Minibinder variants against the sulfur carrier protein ThiS

The target was the sulfur carrier protein ThiS from Methanobrevibacter.

Target sequence: MSFTLIFENKKEDRELEGEITILDVLNELDVSIESTVVKNNGEIVEEETIIQDGDELQVIQIVYGG

Starting binder: SEEEEEEEEEEELEEEDEEEIEARIKRIAKRFIKERKDEYSDEELIEIIMKVVKKILKRAYPGNPEMFEKYYRKYAKIVKEIYREIN

Folding the sequences together gives this model.
């Protein structure tokens, strides 16, 4: 089982082992949760969403000054 | 020295936090729209920005849905105006 991760304009496939959430992925990427938005299959979702087989996650970082 | 003085001169920070929050949201919106408008549709740009606005307002007004809703509506209008000014 796997999901697709789009991060920093790169697309990669990742293994989906066990039950993992979008928040788990964000923590692995070491991004700021408060300034990051995730689209799951084209929809903005909450980070507690559990990732399903075949999902496409797009991680969108919003960076502001400083 | 043991100065544990209590400095209390800055009690007005709460009102200035609201102005600082607004300035931060405007800066975020302007930058994101200018830098990323070719990557997203108009609706997506606004939707993404408003998700970040929601996160900021939940931290600023935890447990205060009246103020959250008031400012969420205000910033939805401001973000749309900024989009229109840039495009």
């Amino acid at each position: 089982m796997s999901f697709t991760l789009i991060f920093e304009n790169k697309k990669e496939d990742r293994e989906l082992e066990g039950e993992i959430t979008i928040l788990d992925v964000l923590n692995e990427l070491d991004v700021s949760i408060e300034s990051t938005v995730v689209k799951n299959n084209g929809e903005i979702v909450e980070e507690e969403t559990i990732i399903q087989d075949g999902d496409e996650l797009q991680v969108i970082q919003i960076v502001y000054g400083g | 020295s043991e100065e544990e003085e209590e400095e209390e001169e800055e009690e007005e920070l709460e009102e200035e936090d609201e102005e600082e929050i607004e300035a931060r949201i405007k800066r975020i919106a302007k930058r994101f729209i200018k830098e990323r408008k070719d990557e997203y549709s108009d609706e997506e740009l606004i939707e993404i920005i408003m998700k970040v606005v929601k996160k900021i307002l939940k931290r600023a007004y935890p447990g205060n849905p009246e103020m959250f809703e008031k400012y969420y509506r205000k910033y939805a209008k401001i973000v749309k105006e900024i989009y229109r000014e840039i495009n």

All structures and binding outcomes here were predicted by a computer model, and none was measured.

Variant 1 made p.Arg31Lys, p.Phe32Glu and p.Lys51Arg in the starting binder, the first template. On helix 2, Arg31 had touched target Tyr64 and hydrogen-bonded to the Val63 backbone, while Phe32 had covered target Ile60 and Ile62. On helix 3, Lys51 had met target Val37, Ile44 and Glu46. The set was predicted to be damaging and was dropped. Lys31 lost the hydrogen bond, Glu32 lost Ile60, and Arg51 shifted a salt bridge from Glu46 to target Glu47. A charge beside hydrophobic Ile62 was probably costly.

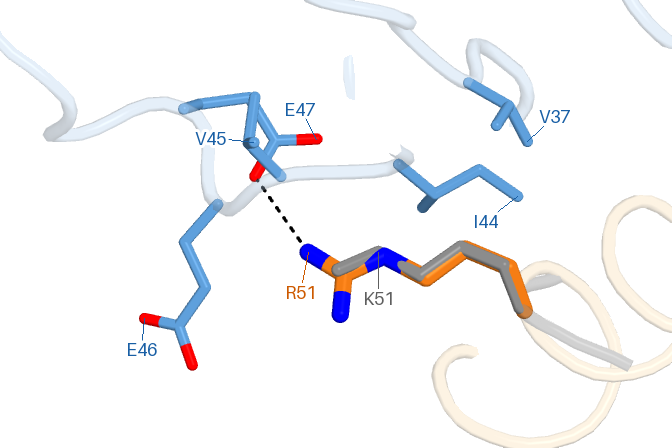
The p.Lys51Arg site, with the old side chain gray, the new one orange, and target residues including Val37, Ile44, Glu46 and Glu47 blue. Only one of the repeated predictions is pictured each time, with dashes for its possible hydrogen bonds; the text follows the consensus of the predictions, so the two can differ.

Variant 2 paired p.Arg24Ala with p.Phe32Tyr, changing a helix 2 contact with target Tyr64 and the ring over target Ile60 and Ile62. It was far less likely to bind, by the model. The binder could not be placed reliably, leaving no contacts to explain why.

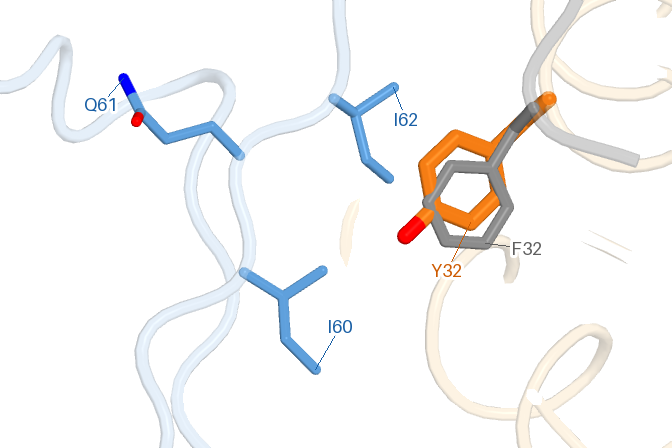
The p.Phe32Tyr site with target Ile60, Gln61 and Ile62.

Variant 3 combined p.Glu3Ala, p.Glu11Lys and p.Lys51Phe. The helix 1 glutamates had made no lasting contact, whereas Lys51 had lain across target Val37 and Ile44 and paired with Glu46. Predicted to be advantageous, this variant became the template. Phe51 touched all three partners, and its ring plausibly suited the two hydrophobic ones well enough to offset the lost salt bridge. Elsewhere, binder Arg24 gained a salt bridge to target Glu34, and Arg31 lost its backbone hydrogen bond.

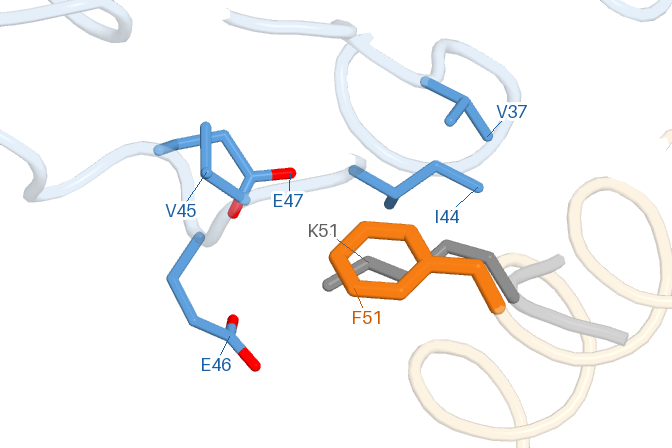
The p.Lys51Phe site with target Val37, Ile44 and Glu46.

Variant 4 carried p.Arg24His and p.Ile48Gly. Arg24 had paired with target Glu34, and Ile48 on helix 3 had rested against target Val37, Ile60 and Ile62. The pair was predicted to be severely damaging, and no dependable complex emerged. Glycine may have hollowed out the hydrophobic interface and loosened the helix, though its effect was not isolated.

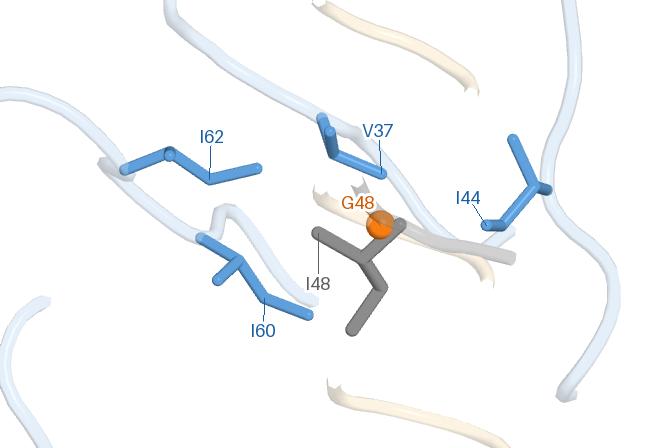
The p.Ile48Gly site with target Val37, Ile44, Ile60 and Ile62.

Variant 5 introduced p.Arg31Tyr and p.Val52Gln. Arg31 had lain along target Tyr64 and Gly65, and Val52 against target Ser35 and Ile62. By the model, binding became much less likely. Tyr31 moved to target Val63, while Gln52 kept its neighbors and hydrogen-bonded to the target Glu34 backbone. Binder Ile48 lost Ile62, and binder Lys55 lost Glu34. The new bond may not have repaid the cost of burying an amide.

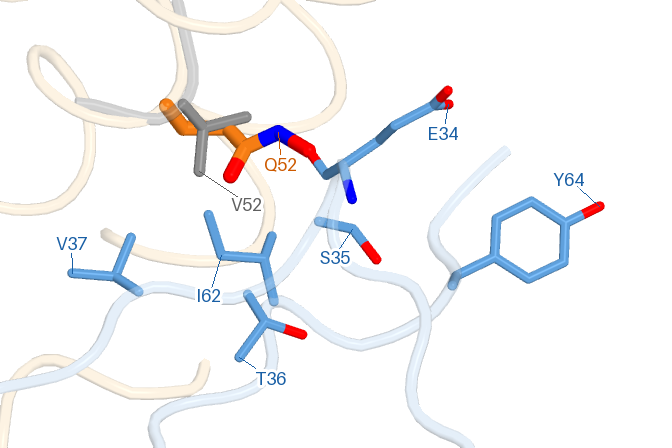
The p.Val52Gln site with target Glu34, Ser35 and Ile62.

In variant 6, p.Glu47Lys and p.Arg59Ala replaced helix 3 residues that had, respectively, touched target Ile44 and formed a salt bridge with target Glu34. These mutations were predicted to be damaging. Lys47 only grazed Ile44 and Ala59 fell short of the target, so either loss could have mattered.

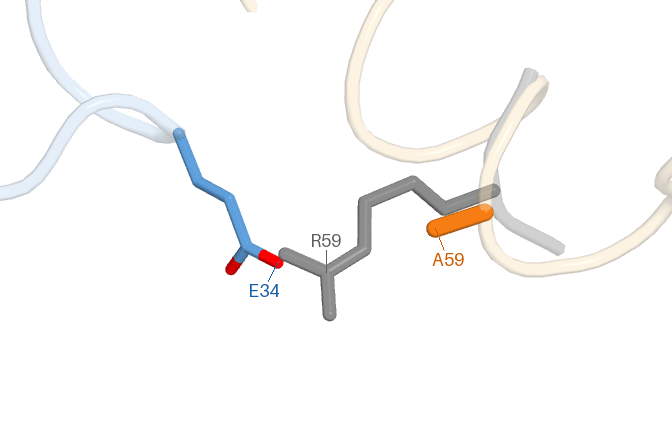
The p.Arg59Ala site with target Glu34.

Variant 7 joined p.Arg31Lys to p.Phe32Tyr, where the template touched target Tyr64 and Gly65, and Ile60 and Ile62, respectively. The result was far less likely to bind, by the model. Lys31 made only glancing contact with the target's C-terminal tail, and Tyr32 lost Ile60. The added hydroxyl may have fitted poorly against this nonpolar surface.

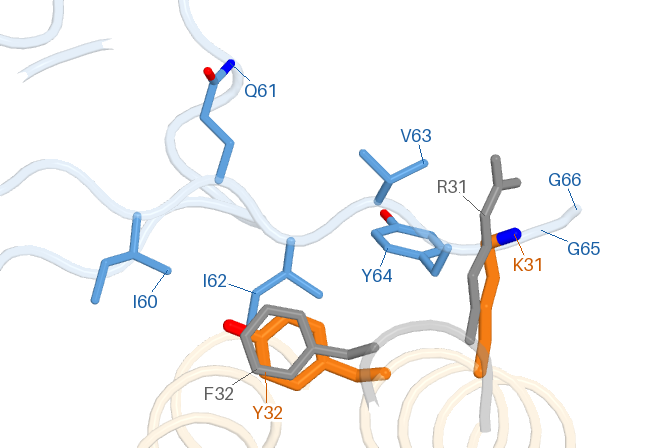
The p.Phe32Tyr and p.Arg31Lys sites with target Ile60 through Gly66.

Variant 8 comprised p.Arg27Leu, p.Glu44Phe and p.Arg59Gln. Arg27 had brushed target Gly65, while Glu44 and Arg59 had formed salt bridges with target Lys39 and Glu34. Together they were predicted to be highly damaging. Leu27 made no stable contact, Phe44 leaned on target Lys39 and Ile44, and Gln59 hydrogen-bonded to Glu34. These neutral contacts were apparently poor substitutes for the charge pairs.

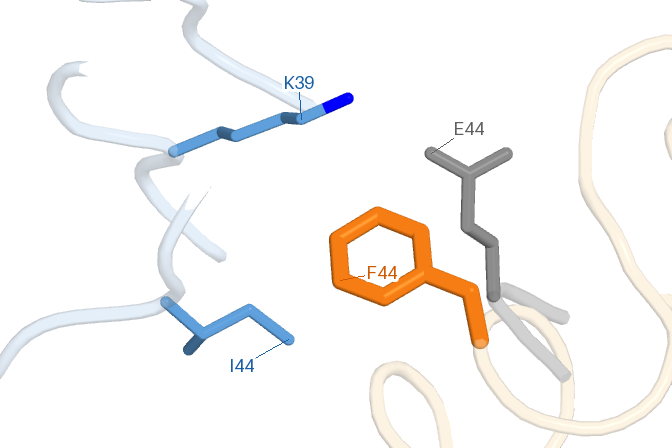
The p.Glu44Phe site with target Lys39 and Ile44.

Variant 9 made p.Phe51Gly and p.Lys54Met. Phe51 had covered target Val37, Ile44 and Glu46, and Lys54 had paired with that same glutamate. Binding was much less likely, by the model. Gly51 scarcely reached Val37 and Met54 left the interface. Losing both the ring and the charge probably outweighed a new salt bridge from binder Glu47 to target Lys39.

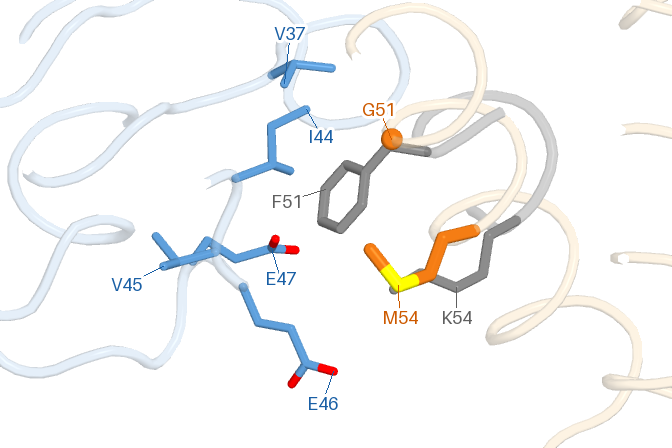
The p.Phe51Gly and p.Lys54Met sites with target Val37, Ile44 and Glu46.

Variant 10 combined p.Glu19Gly, at a position without lasting contact, and p.Arg31Tyr, beside target Tyr64 and Gly65. The pair was predicted to be tolerated, with no clear change, so the template stayed. Tyr31 again settled on target Val63, and binder Ile28 lost Tyr64. Tolerance of tyrosine here pointed to Gln52 as the likelier problem in variant 5.

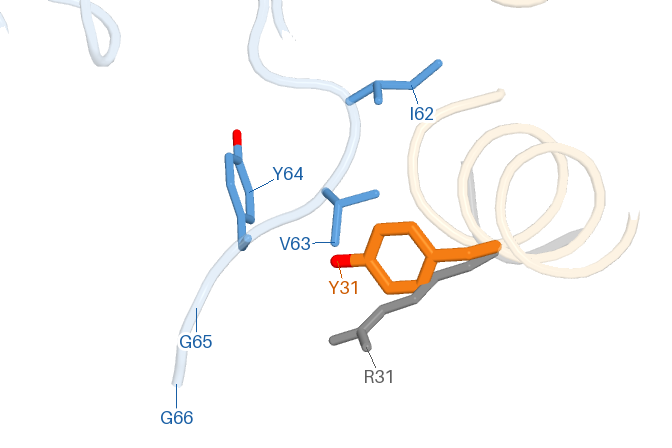
The p.Arg31Tyr site with target Val63, Tyr64 and Gly65.

Variant 11 brought p.Arg24Asn and p.Ile28Thr to helix 2. Arg24 had paired with target Glu34, and Ile28 had touched target Tyr64. This variant was far more likely to bind, by the model, and became the template. Asn24 lay against target Tyr64 and Gly65, while Thr28 kept Tyr64 and hydrogen-bonded to the Gly65 backbone. Binder Arg31 regained its bond to target Val63, and binder Arg27 and Ile56 reached target Gly66 and Tyr64, respectively. Smaller polar side chains probably let the tail settle closer and satisfied its exposed backbone, although neither mutation was tested alone.

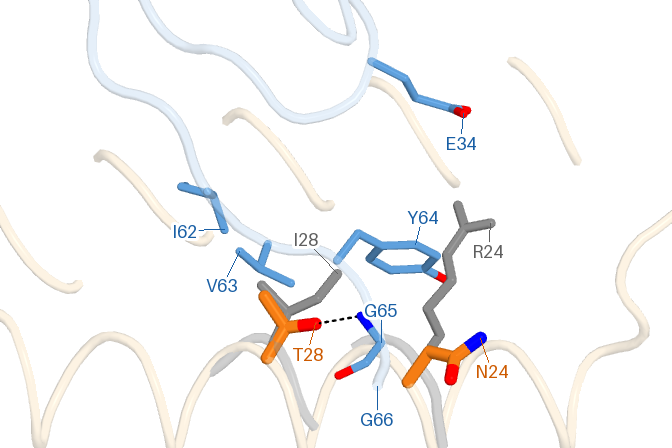
The p.Ile28Thr and p.Arg24Asn sites with target Glu34, Tyr64, Gly65 and Gly66.

Variant 12 carried p.Glu16Asp, p.Ile21Met and p.Ile48Val. Loop residue Glu16 had lacked a regular partner, Ile21 had skimmed target Tyr64, and Ile48 had sat on target Val37, Ile60 and Ile62. The combination was predicted to be damaging. Contacts at these positions were unchanged and offered little explanation, though binder Ile56 lost target Glu34.

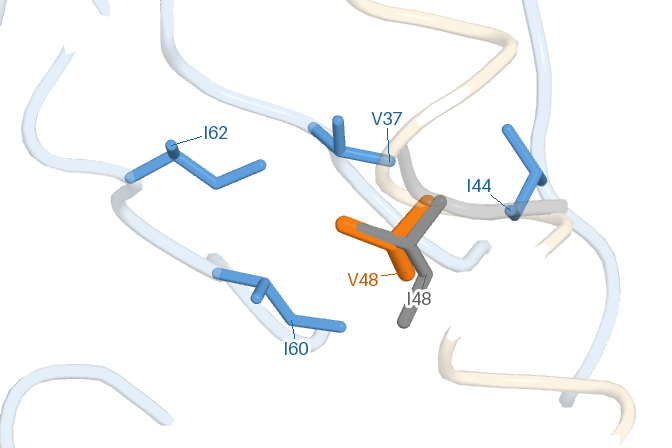
The p.Ile48Val site with target Val37, Ile44, Ile60 and Ile62.

In variant 13, p.Glu47Ile and p.Arg59Met altered the contact with target Ile44 and the salt bridge to target Glu34. By the model, it was less likely to bind. Both new side chains kept their neighbors, but the salt bridge was gone, and binder Phe32 and Ile48 lost target Ile60. The missing charge or the shifted packing could have been responsible.

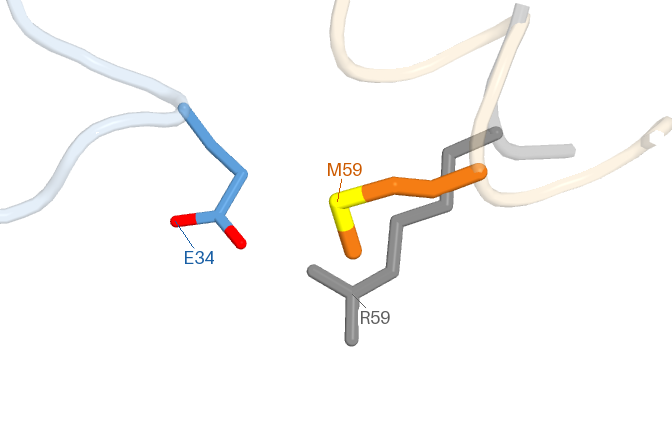
The p.Arg59Met site with target Glu34.

Variant 14 added ring hydroxyls through p.Phe32Tyr and p.Phe51Tyr. Phe32 had covered target Ile60 and Ile62, and Phe51 target Val37, Ile44 and Glu46. The change was predicted to be strongly damaging. Tyr51 hydrogen-bonded to target Glu47 and the Val45 backbone, but binder Lys54 lost its salt bridge and Tyr32 again lost Ile60. Its recurrence made Tyr32 a suspect, without clearing Tyr51.

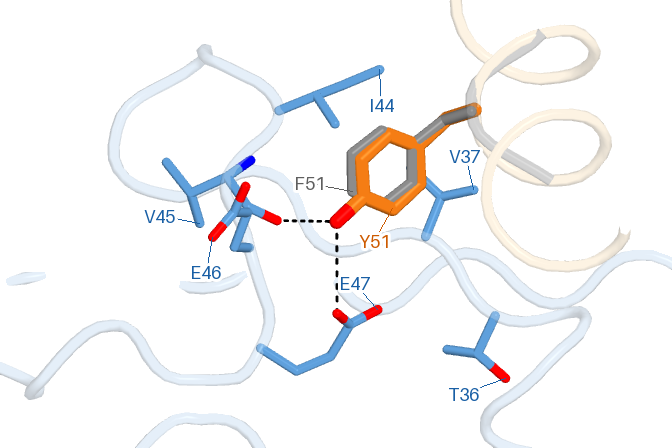
The p.Phe51Tyr site with target Val37, Ile44, Val45 and Glu47.

Variant 15 paired p.Arg31Gln with p.Glu47Asn. Arg31 had hydrogen-bonded to the backbone of target Val63 and Gly65, and binder Glu47 had touched target Ile44. The variant was about as likely to bind as the template, by the model, and was not kept. Gln31 gave up those bonds and touched target Gly66, while Asn47 hardly reached Ile44, suggesting that neither original side chain was essential.

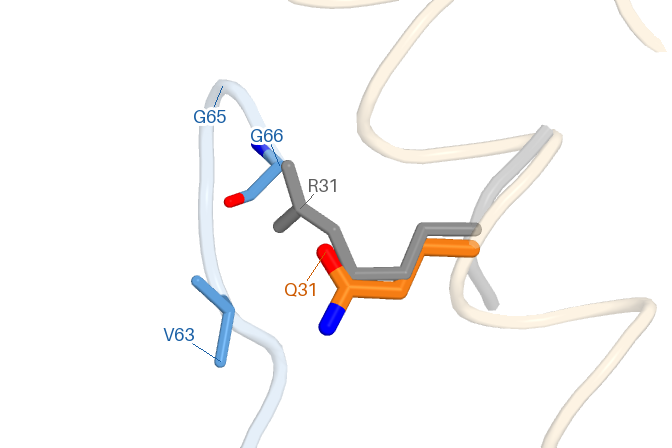
The p.Arg31Gln site with target Val63, Gly65 and Gly66.

Variant 16 made p.Glu7Met and p.Val52Leu. Glu7 on helix 1 had stayed clear of the interface, and Val52 had met target Ser35 and Ile62. The pair was predicted to be advantageous and was adopted. Met7 found no lasting partner, Leu52 kept both neighbors, and binder Ile48 traded target Ile62 for Ile44. The larger leucine may have filled the space more fully while remaining nonpolar.

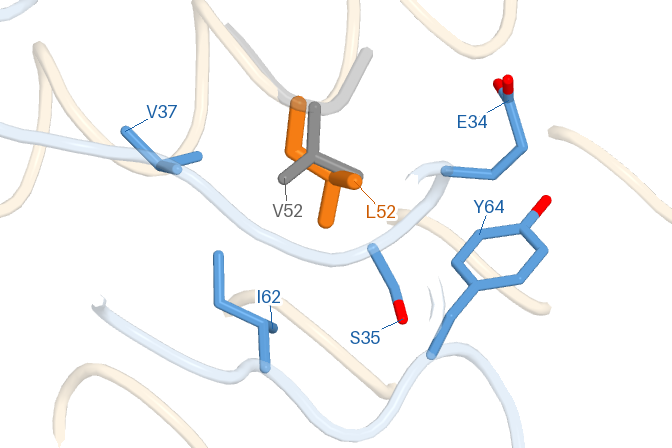
The p.Val52Leu site with target Ser35, Val37 and Ile62.

Variant 16 was the best design overall and, by the model, far more likely to bind than the start, with a confidently predicted interface. It carried p.Glu3Ala, p.Glu7Met, p.Glu11Lys, p.Arg24Asn, p.Ile28Thr, p.Lys51Phe and p.Val52Leu.

Final binder: SEAEEEMEEEKELEEEDEEEIEANIKRTAKRFIKERKDEYSDEELIEIIMFLVKKILKRAYPGNPEMFEKYYRKYAKIVKEIYREIN

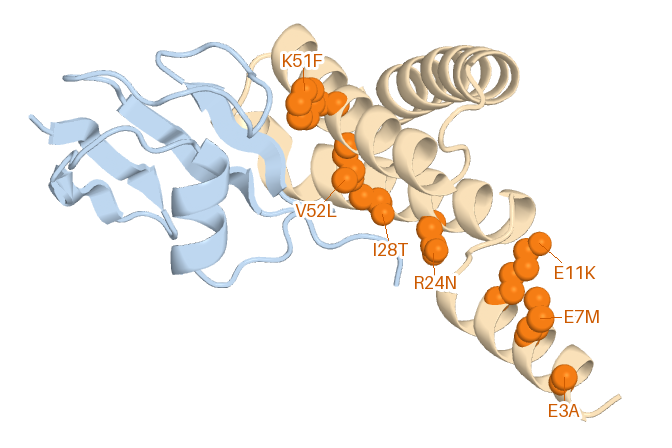
The whole final complex, with the target pale blue, the binder pale orange and side chains that differ from the start as orange spheres.

The predictions favored a nonpolar center, with binder Phe32, Ile48, Phe51 and Leu52 covering target Val37, Ile44, Ile60 and Ile62. Beside the target's tail, they favored small polar side chains, Asn24 and Thr28 together, meeting Tyr64 and Gly65. Binder Arg31 also held the tail's backbone but appeared replaceable. Around the center, the preferred design kept complementary charges: binder Glu44, Lys54, Lys55 and Arg59 faced target Lys39, Glu46, Glu47 and Glu34, respectively, the last pair touching without a salt bridge in the final model.

The predictions disfavored variants with tyrosine or glutamate at binder position 32, smaller residues at 48, glycine at 51, glutamine at 52, or neutral residues at 44, 54 or 59. Because mutations always came in groups, each of these preferences remained an inference.